# Varying a nanobody against a putative pre-16S rRNA nuclease

The target was a bacterial putative pre-16S rRNA nuclease: MGRIAAIDYGLKRIGLAVSDASRRLALPVGMVPGGKKAIQNIQSALPLKEIGLIVIGLPLEMSGKKGAMASMVEEFAHLLEEALHIPVQLLDERLSTKLAHVKLKELHLNRKAREKKLDMIAATLLLQTYLDQRSSQST

The starting binder was this nanobody, numbered sequentially along its chain: QLQLVESGGGLVQAGGSLRLSCTASGSAPLMGWFRQGPGKEREFVAVITVQAGYTWYVDSVKGRFTISRDNAKNTLYLQMNSLKSEDTAVYYCGAIRWEGGWKTYWGKGTRVTVSS

Predicted starting complex, target first:
């Protein structure tokens, strides 16, 4: 079955989280640089031999419509799946890390400290919510 | 929706200890403690990923405060040791979770006064 990894895709920084083997707990991994070496950086940071699924949230504009960033995420997901040979699932538009970042700001996290960890927290929050939704669907 | 109820605040001498509790009516993937001192903005104190137990602290409380959770009781704790007058604030429990959209929840707060 394998672990599930979640990716908070960004042009400059990429946040990473991975599930435990039972797919119940979201564990933060860290942040890696984006850009040209994004896929290589992800390969170096994730236990890919243990991962059976990668999830990425599609970002929404304030209107709820897809924009240029959503198109970039879709293209990135395709390239990542080709490179890693691990299925990549794009999540519901509303369950995006961009919207999670807005809500993290509402918790009044220190902006400077939050910037250093925000991508990782957002990826972890997304993954844990995804895992919880999967288990609640059997009830 | 999600209800958060803090308790454990009070008056304590500098150097003393106090334990705050926050009872939640349900689960959330991220919870934390925040505080608002007199005339100041609310600030982050500590957050925890509830299921896995990863924690983050503001620098001024590292080594003195410990966030923890009892998942069976849906209760979040903040153990505060070596208290200083600058820790005087109203302490709030906060949470974020998904309910068809991301939602942020706050408790009503519990007052902590550290006297010298």
């Amino acid at each position: 079955m394998g672990r599930i990894a979640a990716i908070d895709y960004g042009l400059k920084r990429i946040g990473l989280a991975v599930s435990d083997a039972s797919r119940r707990l979201a564990l933060p991994v860290g942040m890696v640089p984006g850009g040209k070496k994004a896929i290589q950086n992800i390969q170096s940071a994730l236990p890919l031999k243990e991962i059976g699924l990668i999830v990425i949230g599609l970002p929404l504009e304030m209107s709820g419509k897809k924009g240029a960033m959503a198109s970039m995420v879709e293209e990135f997901a395709h390239l990542l799946e080709e490179a890693l040979h691990i299925p990549v699932q794009l999540l519901d538009e509303r369950l995006s890390t961009k919207l999670a970042h807005v809500k993290l700001k509402e918790l009044h996290l220190n902006r400077k400290a939050r910037e250093k960890k925000l991508d990782m927290i957002a990826a972890t929050l997304l993954l844990q919510t995804y895992l919880d939704q999967r288990s609640s669907q059997s009830t | 929706q999600l209800q958060l109820v803090e308790s454990g605040g009070g008056l304590v001498q500098a150097g003393g200890s106090l334990r705050l509790s926050c009872t939640a009516s349900g689960s959330a993937p991220l919870m934390g403690w925040f505080r608002q001192g007199p005339g100041k903005e609310r600030e982050f104190v500590a957050v925890i990923t509830v299921q896995a137990g990863y924690t983050w602290y503001v620098d001024s409380v590292k080594g003195r405060f410990t966030i923890s959770r009892d998942n069976a009781k849906n209760t979040l704790y903040l153990q505060m040791n070596s208290l200083k007058s600058e820790d005087t604030a109203v302490y709030y429990c906060g949470a974020i979770r998904w309910e068809g959209g991301w939602k942020t929840y706050w408790g009503k707060g519990t007052r902590v006064t550290v006297s010298s």

All structures and binding effects here were computed rather than measured, and they may be mistaken.

## Binder position 104 and the helix beside it

The first replacement was Thr104 to Arg, and this variant was predicted to be a far weaker binder than the starting design. Threonine had made a hydrogen bond to the target's Glu106 and rested against its Leu107. With arginine, the nanobody could not be placed reliably. A long, positive side chain may have been a poor match so near the target's Lys103.

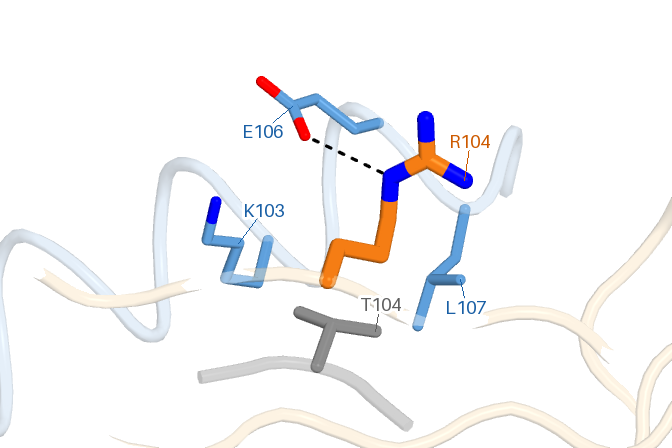
Thr104 to Arg, with the old side chain in gray, the new one in orange and the target's Lys103, Glu106 and Leu107 in blue. Here and below, any dashes link polar atoms that lie close in one sampled model; some don't hold up in repeat predictions, and the text doesn't count them.

## Around the target's Pro28 and Ile121

When Tyr54 was changed to Arg, predicted binding was much poorer. The tyrosine had lain against the target's Pro28, a common pairing of an aromatic face with a proline ring. No dependable model of the complex emerged with arginine, possibly because it brought a charge onto a nonpolar patch.

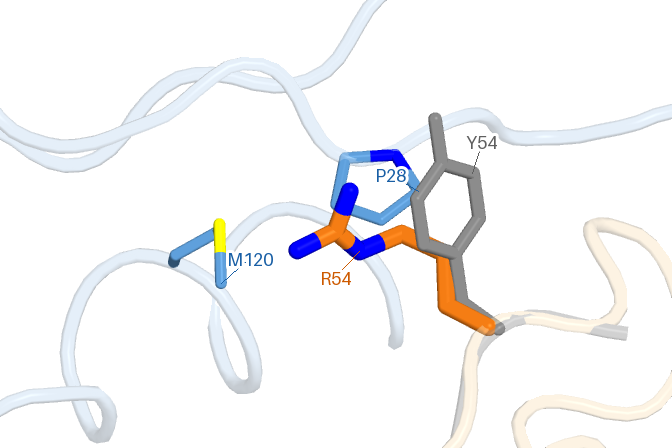
Tyr54 to Arg, overlaid on the earlier design's pose, with the target's Pro28 and Met120.

With Leu30 to Tyr applied, modelled binding was sharply reduced. Leucine had made a hydrophobic contact with the target's Ile121, whereas the tyrosine variant had no clear position on the target. Its larger ring and polar hydroxyl may have been hard to accommodate. The starting design remained the running best.

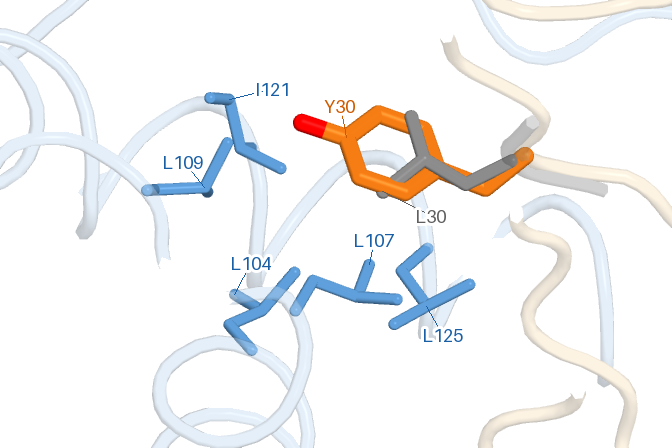
Leu30 to Tyr, overlaid on the earlier design's pose, with target residues including Leu104, Ile121 and Leu125.

## Beside the target's Lys103 and Leu107

The calculations placed Thr104 to Val above the running best. Valine gave up threonine's hydrogen bond to the target's Glu106, kept the contact with Leu107 and added one with Lys103. The two side chains have nearly the same shape, with a methyl in place of a hydroxyl, so nonpolar packing seemed to be worth more here than the hydrogen bond. Val104 was carried forward.

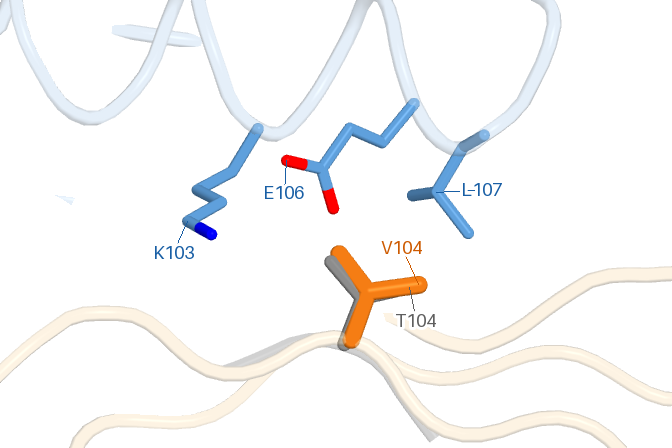
Thr104 to Val, beside the target's Lys103, Glu106 and Leu107.

## Facing the target's Leu125 and Gln128

The binder was next modified by Pro29 to Ser, and its predicted affinity rose. Proline had pressed against the target's Leu125 and Gln128, while serine only grazed Leu125 and Thr129.

Elsewhere, the binder's Ile96 gained contact with the target's Leu104, Trp98 reached the target's Gln133, and Trp102 formed a hydrogen bond to the target's Thr129. The binder's Leu30 and Val104 lost touch with the target's Ile121 and Leu107, respectively. Removing a rigid proline may have let the neighboring loop settle more favorably. Ser29 joined Val104 in the running best.

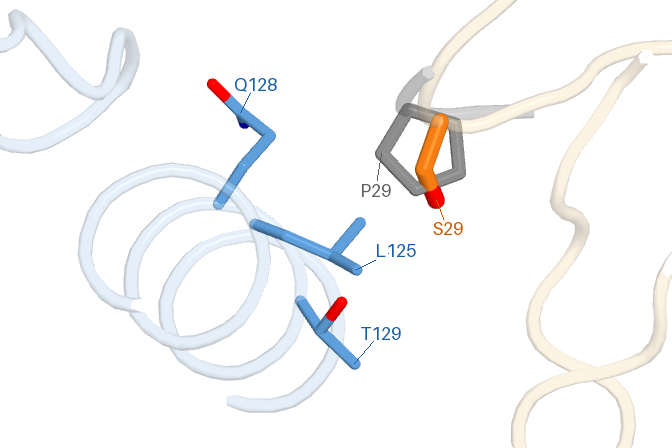
Pro29 to Ser, with the target's Leu125, Gln128 and Thr129.

## Along the nanobody's CDR3 loop

As a variant of this running best, Val104 to Lys was a much weaker binder in the prediction. Valine had by now been sitting against the target's Lys103 and Glu106, and lysine left no trustworthy arrangement to inspect. The result echoed arginine, suggesting that long, positive side chains did not suit this position despite the nearby glutamate.

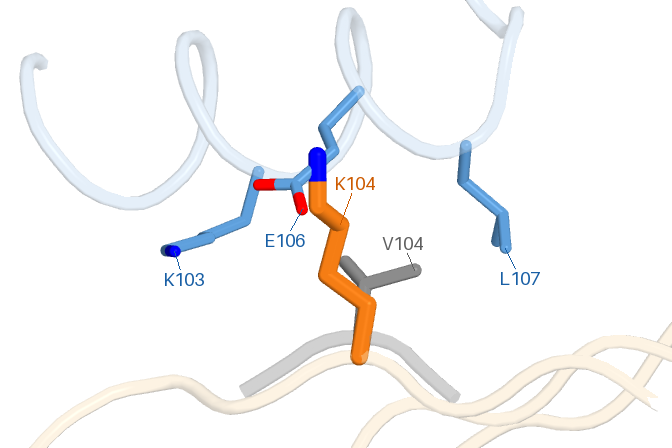
Val104 to Lys, overlaid on the earlier design's pose, with the target's Lys103, Glu106 and Leu107.

When Trp102 was changed to Met, binding was expected to be poorer. Tryptophan had spanned the target's Leu95, Leu99, Ala100, Lys103, Leu125, Leu126 and Thr129, with a hydrogen bond to the last. Methionine reached only Ala100, Lys103 and Leu125, adding a backbone hydrogen bond to Lys103. The binder's Gly100 also lost its backbone bond to the target's Arg94. Methionine apparently supplied suitable chemistry but too little surface.

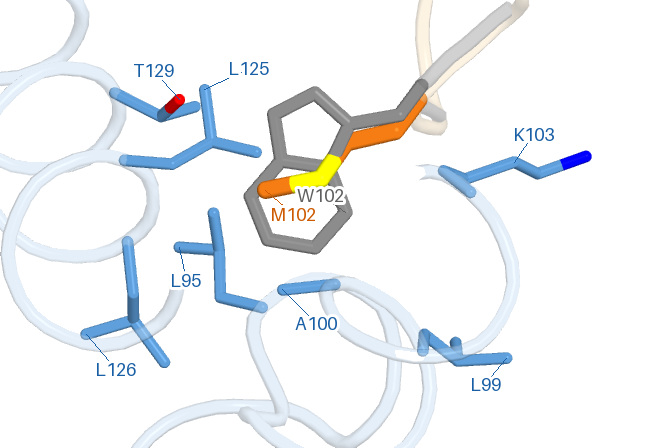
Trp102 to Met, among target residues including Leu99, Ala100, Lys103, Leu125 and Thr129.

With Trp102 to Glu applied, computed binding was greatly reduced. Where tryptophan had covered a leucine-rich surface, glutamate gave no convincing complex. Burying a carboxylate among hydrocarbons is costly, which could explain why this variant fared worse than the methionine one.

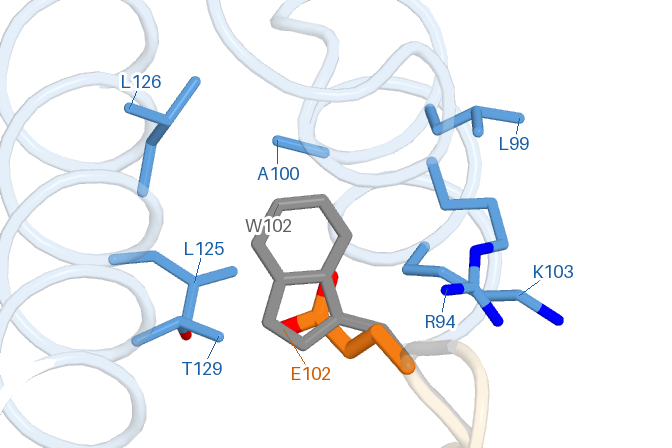
Trp102 to Glu, overlaid on the earlier design's pose, with target residues including Leu99, Lys103, Leu125 and Leu126.

Once Gly100 was changed to Thr, the binder was predicted to grip the target about as tightly as the running best did. Both residues made a backbone hydrogen bond to the target's Arg94. That bond needs no particular side chain, which probably explains the tolerance. Glycine stayed.

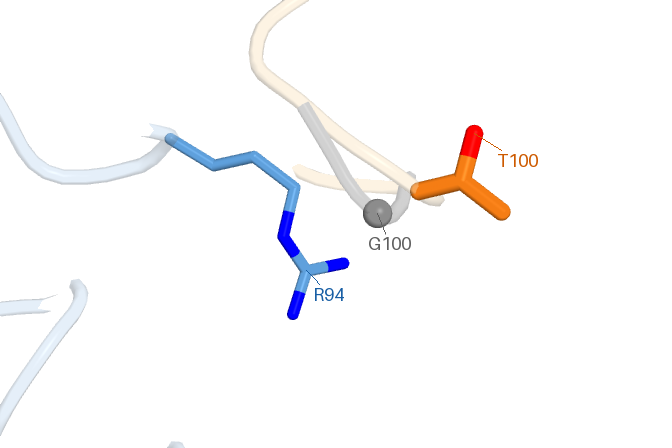
Gly100 to Thr, next to the target's Arg94.

The prediction for Trp98 to Asp put it far below the running best. Tryptophan had lain across the target's Arg94, Leu95, Thr129 and Gln133, and the aspartate variant could not be positioned with any certainty. An acid near an arginine can look attractive, but any such attraction apparently failed to make up for the broad ring.

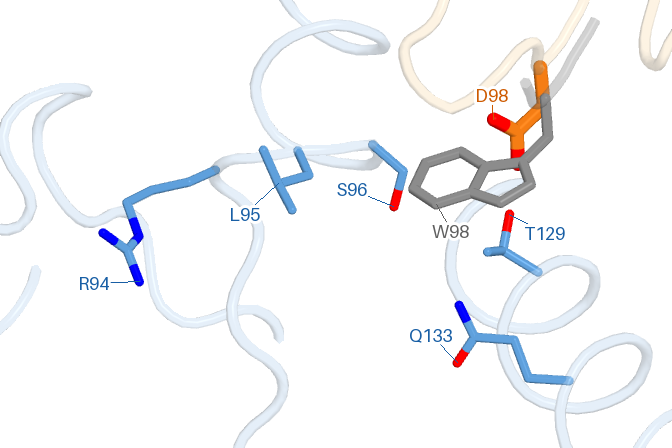
Trp98 to Asp, with the target's Arg94, Leu95, Ser96, Thr129 and Gln133.

## Binder position 54 and the target's Pro28

The binder was then altered by Tyr54 to Leu, and its computed affinity held steady. Tyrosine had contacted the target's Leu27 and Pro28, while leucine kept only Pro28. The binder's Trp56 also lost contact with the target's Pro28 and Met120. Set beside the arginine variant, this suggested that position 54 needed nonpolar surface but not necessarily a ring. Tyr54 was retained.

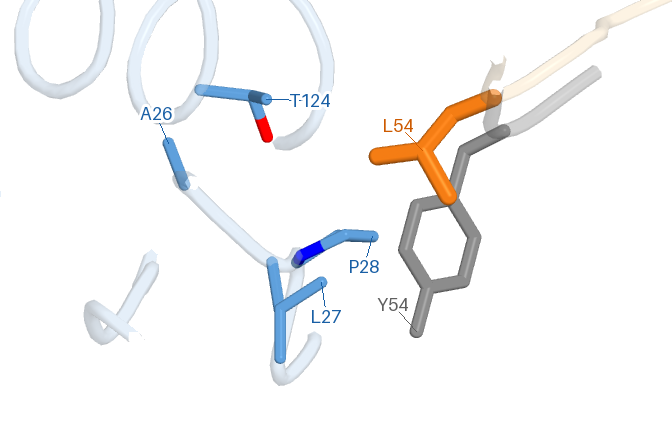
Tyr54 to Leu, with the target's Ala26, Leu27, Pro28 and Thr124.

## The base and middle of CDR3

The Gly94 to Glu variant was modelled as a far weaker binder than the running best. The binder's glycine had only brushed the target's Leu107, and glutamate yielded no reliable binding arrangement. There may have been little room for a side chain here, especially a charged one beside a leucine.

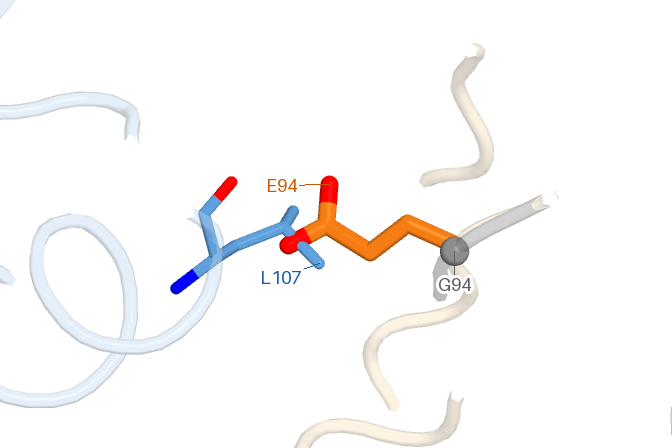
Gly94 to Glu, overlaid on the earlier design's pose, with the target's Leu107.

When Trp98 was changed to Arg, predicted binding was much poorer. Tryptophan's contacts with the target's Arg94, Leu95, Thr129 and Gln133 gave way to an uncertain placement. Repulsion from Arg94 was possible, but aspartate had also fared badly, so trading the ring for a charge of either sign seemed the more general problem.

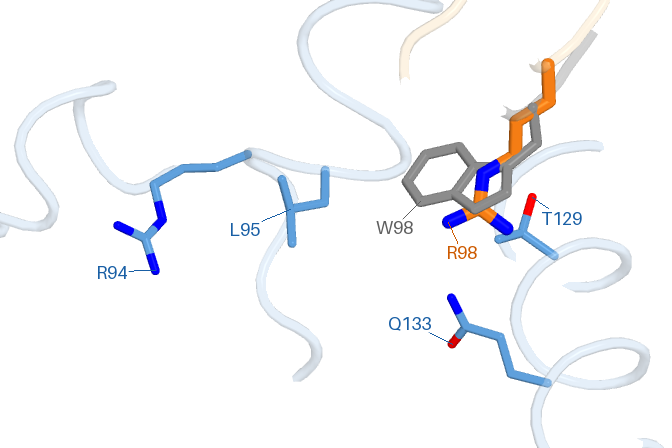
Trp98 to Arg, with the target's Arg94, Leu95, Thr129 and Gln133.

## CDR2 and the target helix from Ile121 to Asp132

With Gln51 to Leu applied, expected binding was strongly reduced. Both side chains rested on the target's Gln128, and the binder's Phe34 and Val104 even gained contacts with the target's Leu109 and Leu107, respectively. The contacts did not explain the drop, although the nearby target residue Asp132 might favor a polar neighbor.

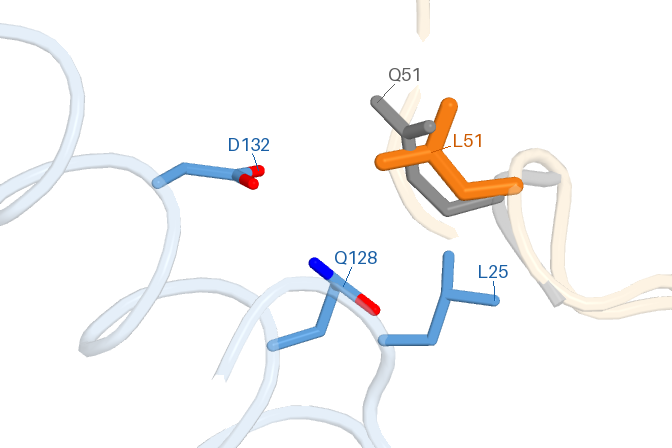
Gln51 to Leu, with the target's Leu25, Gln128 and Asp132.

Once Thr49 was changed to Ile, the modelled binder gripped the target more tightly than the running best did. Threonine had scarcely reached the target's Thr124, whereas isoleucine settled against both Ile121 and Thr124. The larger, nonpolar side chain plausibly filled space along the helix.

Its neighbors shifted too. The binder's Gln51 gained a hydrogen bond to the target's Asp132, Tyr54 met the target's Met120, and Trp56 exchanged the target's Pro28 and Met120 for Leu109. A close approach of like charges, between the binder's Lys62 and the target's Lys117, also disappeared. Ile49 was carried forward.

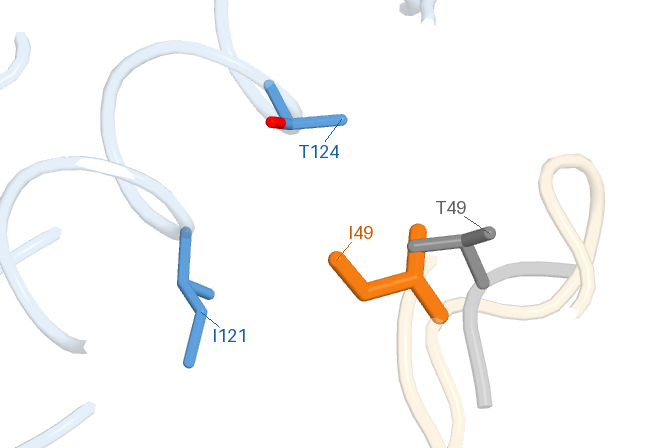
Thr49 to Ile, with the target's Ile121 and Thr124.

## Opposite the target's Leu107 and Arg94

The calculations placed Gly94 to Ala below the running best. Alanine, like glycine, made only glancing contact with the target's Leu107, so the contacts offered no explanation. Together with the glutamate result, this hinted that even a methyl group disturbed the local packing or the shape of the loop.

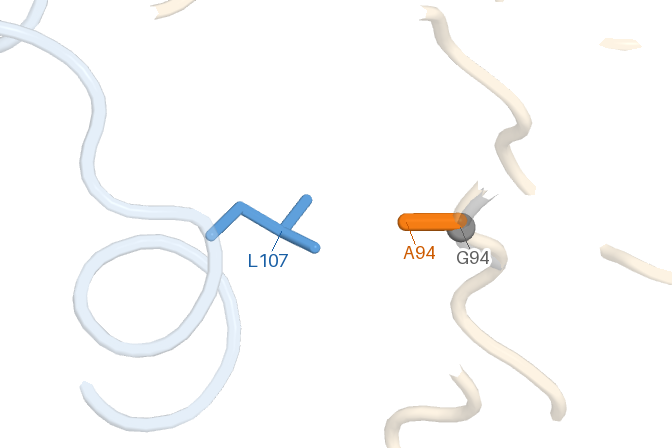
Gly94 to Ala, near the target's Leu107.

The binder was modified by Trp98 to Asn, and its predicted affinity fell. Tryptophan had covered the target's Arg94, Leu95 and Thr129, but asparagine merely skimmed Arg94 and Thr129. The binder's Trp56 also lost contact with the target's Leu109. The setback was milder than with aspartate or arginine, consistent with a cost for losing the ring and a further cost for charge, although those variants had lacked Ile49.

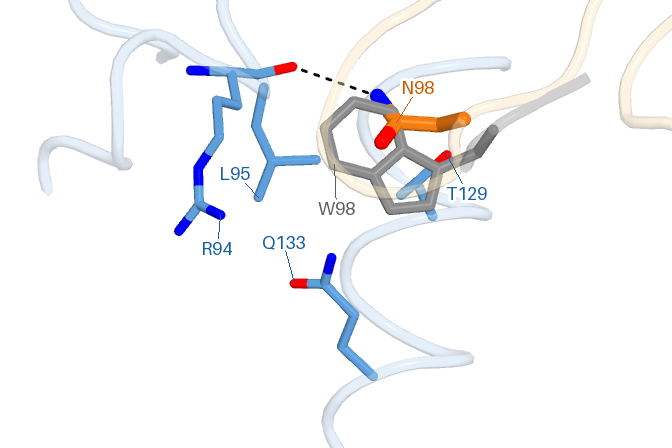
Trp98 to Asn, with the target's Arg94, Leu95, Thr129 and Gln133.

## The interface as a whole

The best design overall combined Pro29 to Ser, Thr49 to Ile and Thr104 to Val. It was predicted to bind far better than the starting nanobody, and its interface was modelled with confidence.

Its sequence was: QLQLVESGGGLVQAGGSLRLSCTASGSASLMGWFRQGPGKEREFVAVIIVQAGYTWYVDSVKGRFTISRDNAKNTLYLQMNSLKSEDTAVYYCGAIRWEGGWKVYWGKGTRVTVSS

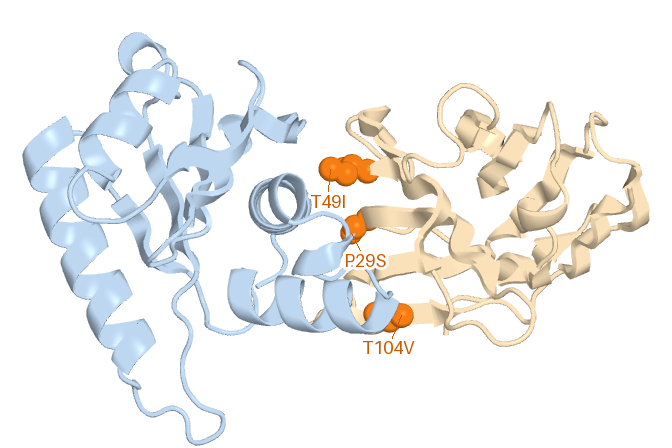
The final complex, with the target in pale blue, the binder in pale orange and the side chains that differ from the start as orange spheres.

The predictions favored a binder that laid broad, nonpolar side chains over the target's helices and adjoining loops. Trp102 covered the target's Leu99, Ala100, Lys103 and Leu125, while Trp98 lay across the target's Arg94, Leu95 and Thr129. Every replacement tried for either tryptophan lowered predicted binding. The binder's Phe34, Phe44, Val47, Trp56, Ile96 and Trp106 gathered around the target's Leu107 and Leu109, although none of these positions was varied.

Around that core, the calculations preferred branched, nonpolar side chains, with isoleucine at binder position 49 and valine at 104. Position 54 accepted tyrosine or leucine, and position 100 accepted glycine or threonine. More hydrophobic was not always better: serine outranked proline at 29, and glutamine, which ended up hydrogen bonded to the target's Asp132, far outranked leucine at 51.

The predictions argued against tyrosine at binder position 30 and against adding a side chain to Gly94. Above all, they favored keeping new charges out of the packed interface, since every charged replacement tried, at positions 54, 94, 98, 102 and 104, came with a large predicted loss of binding.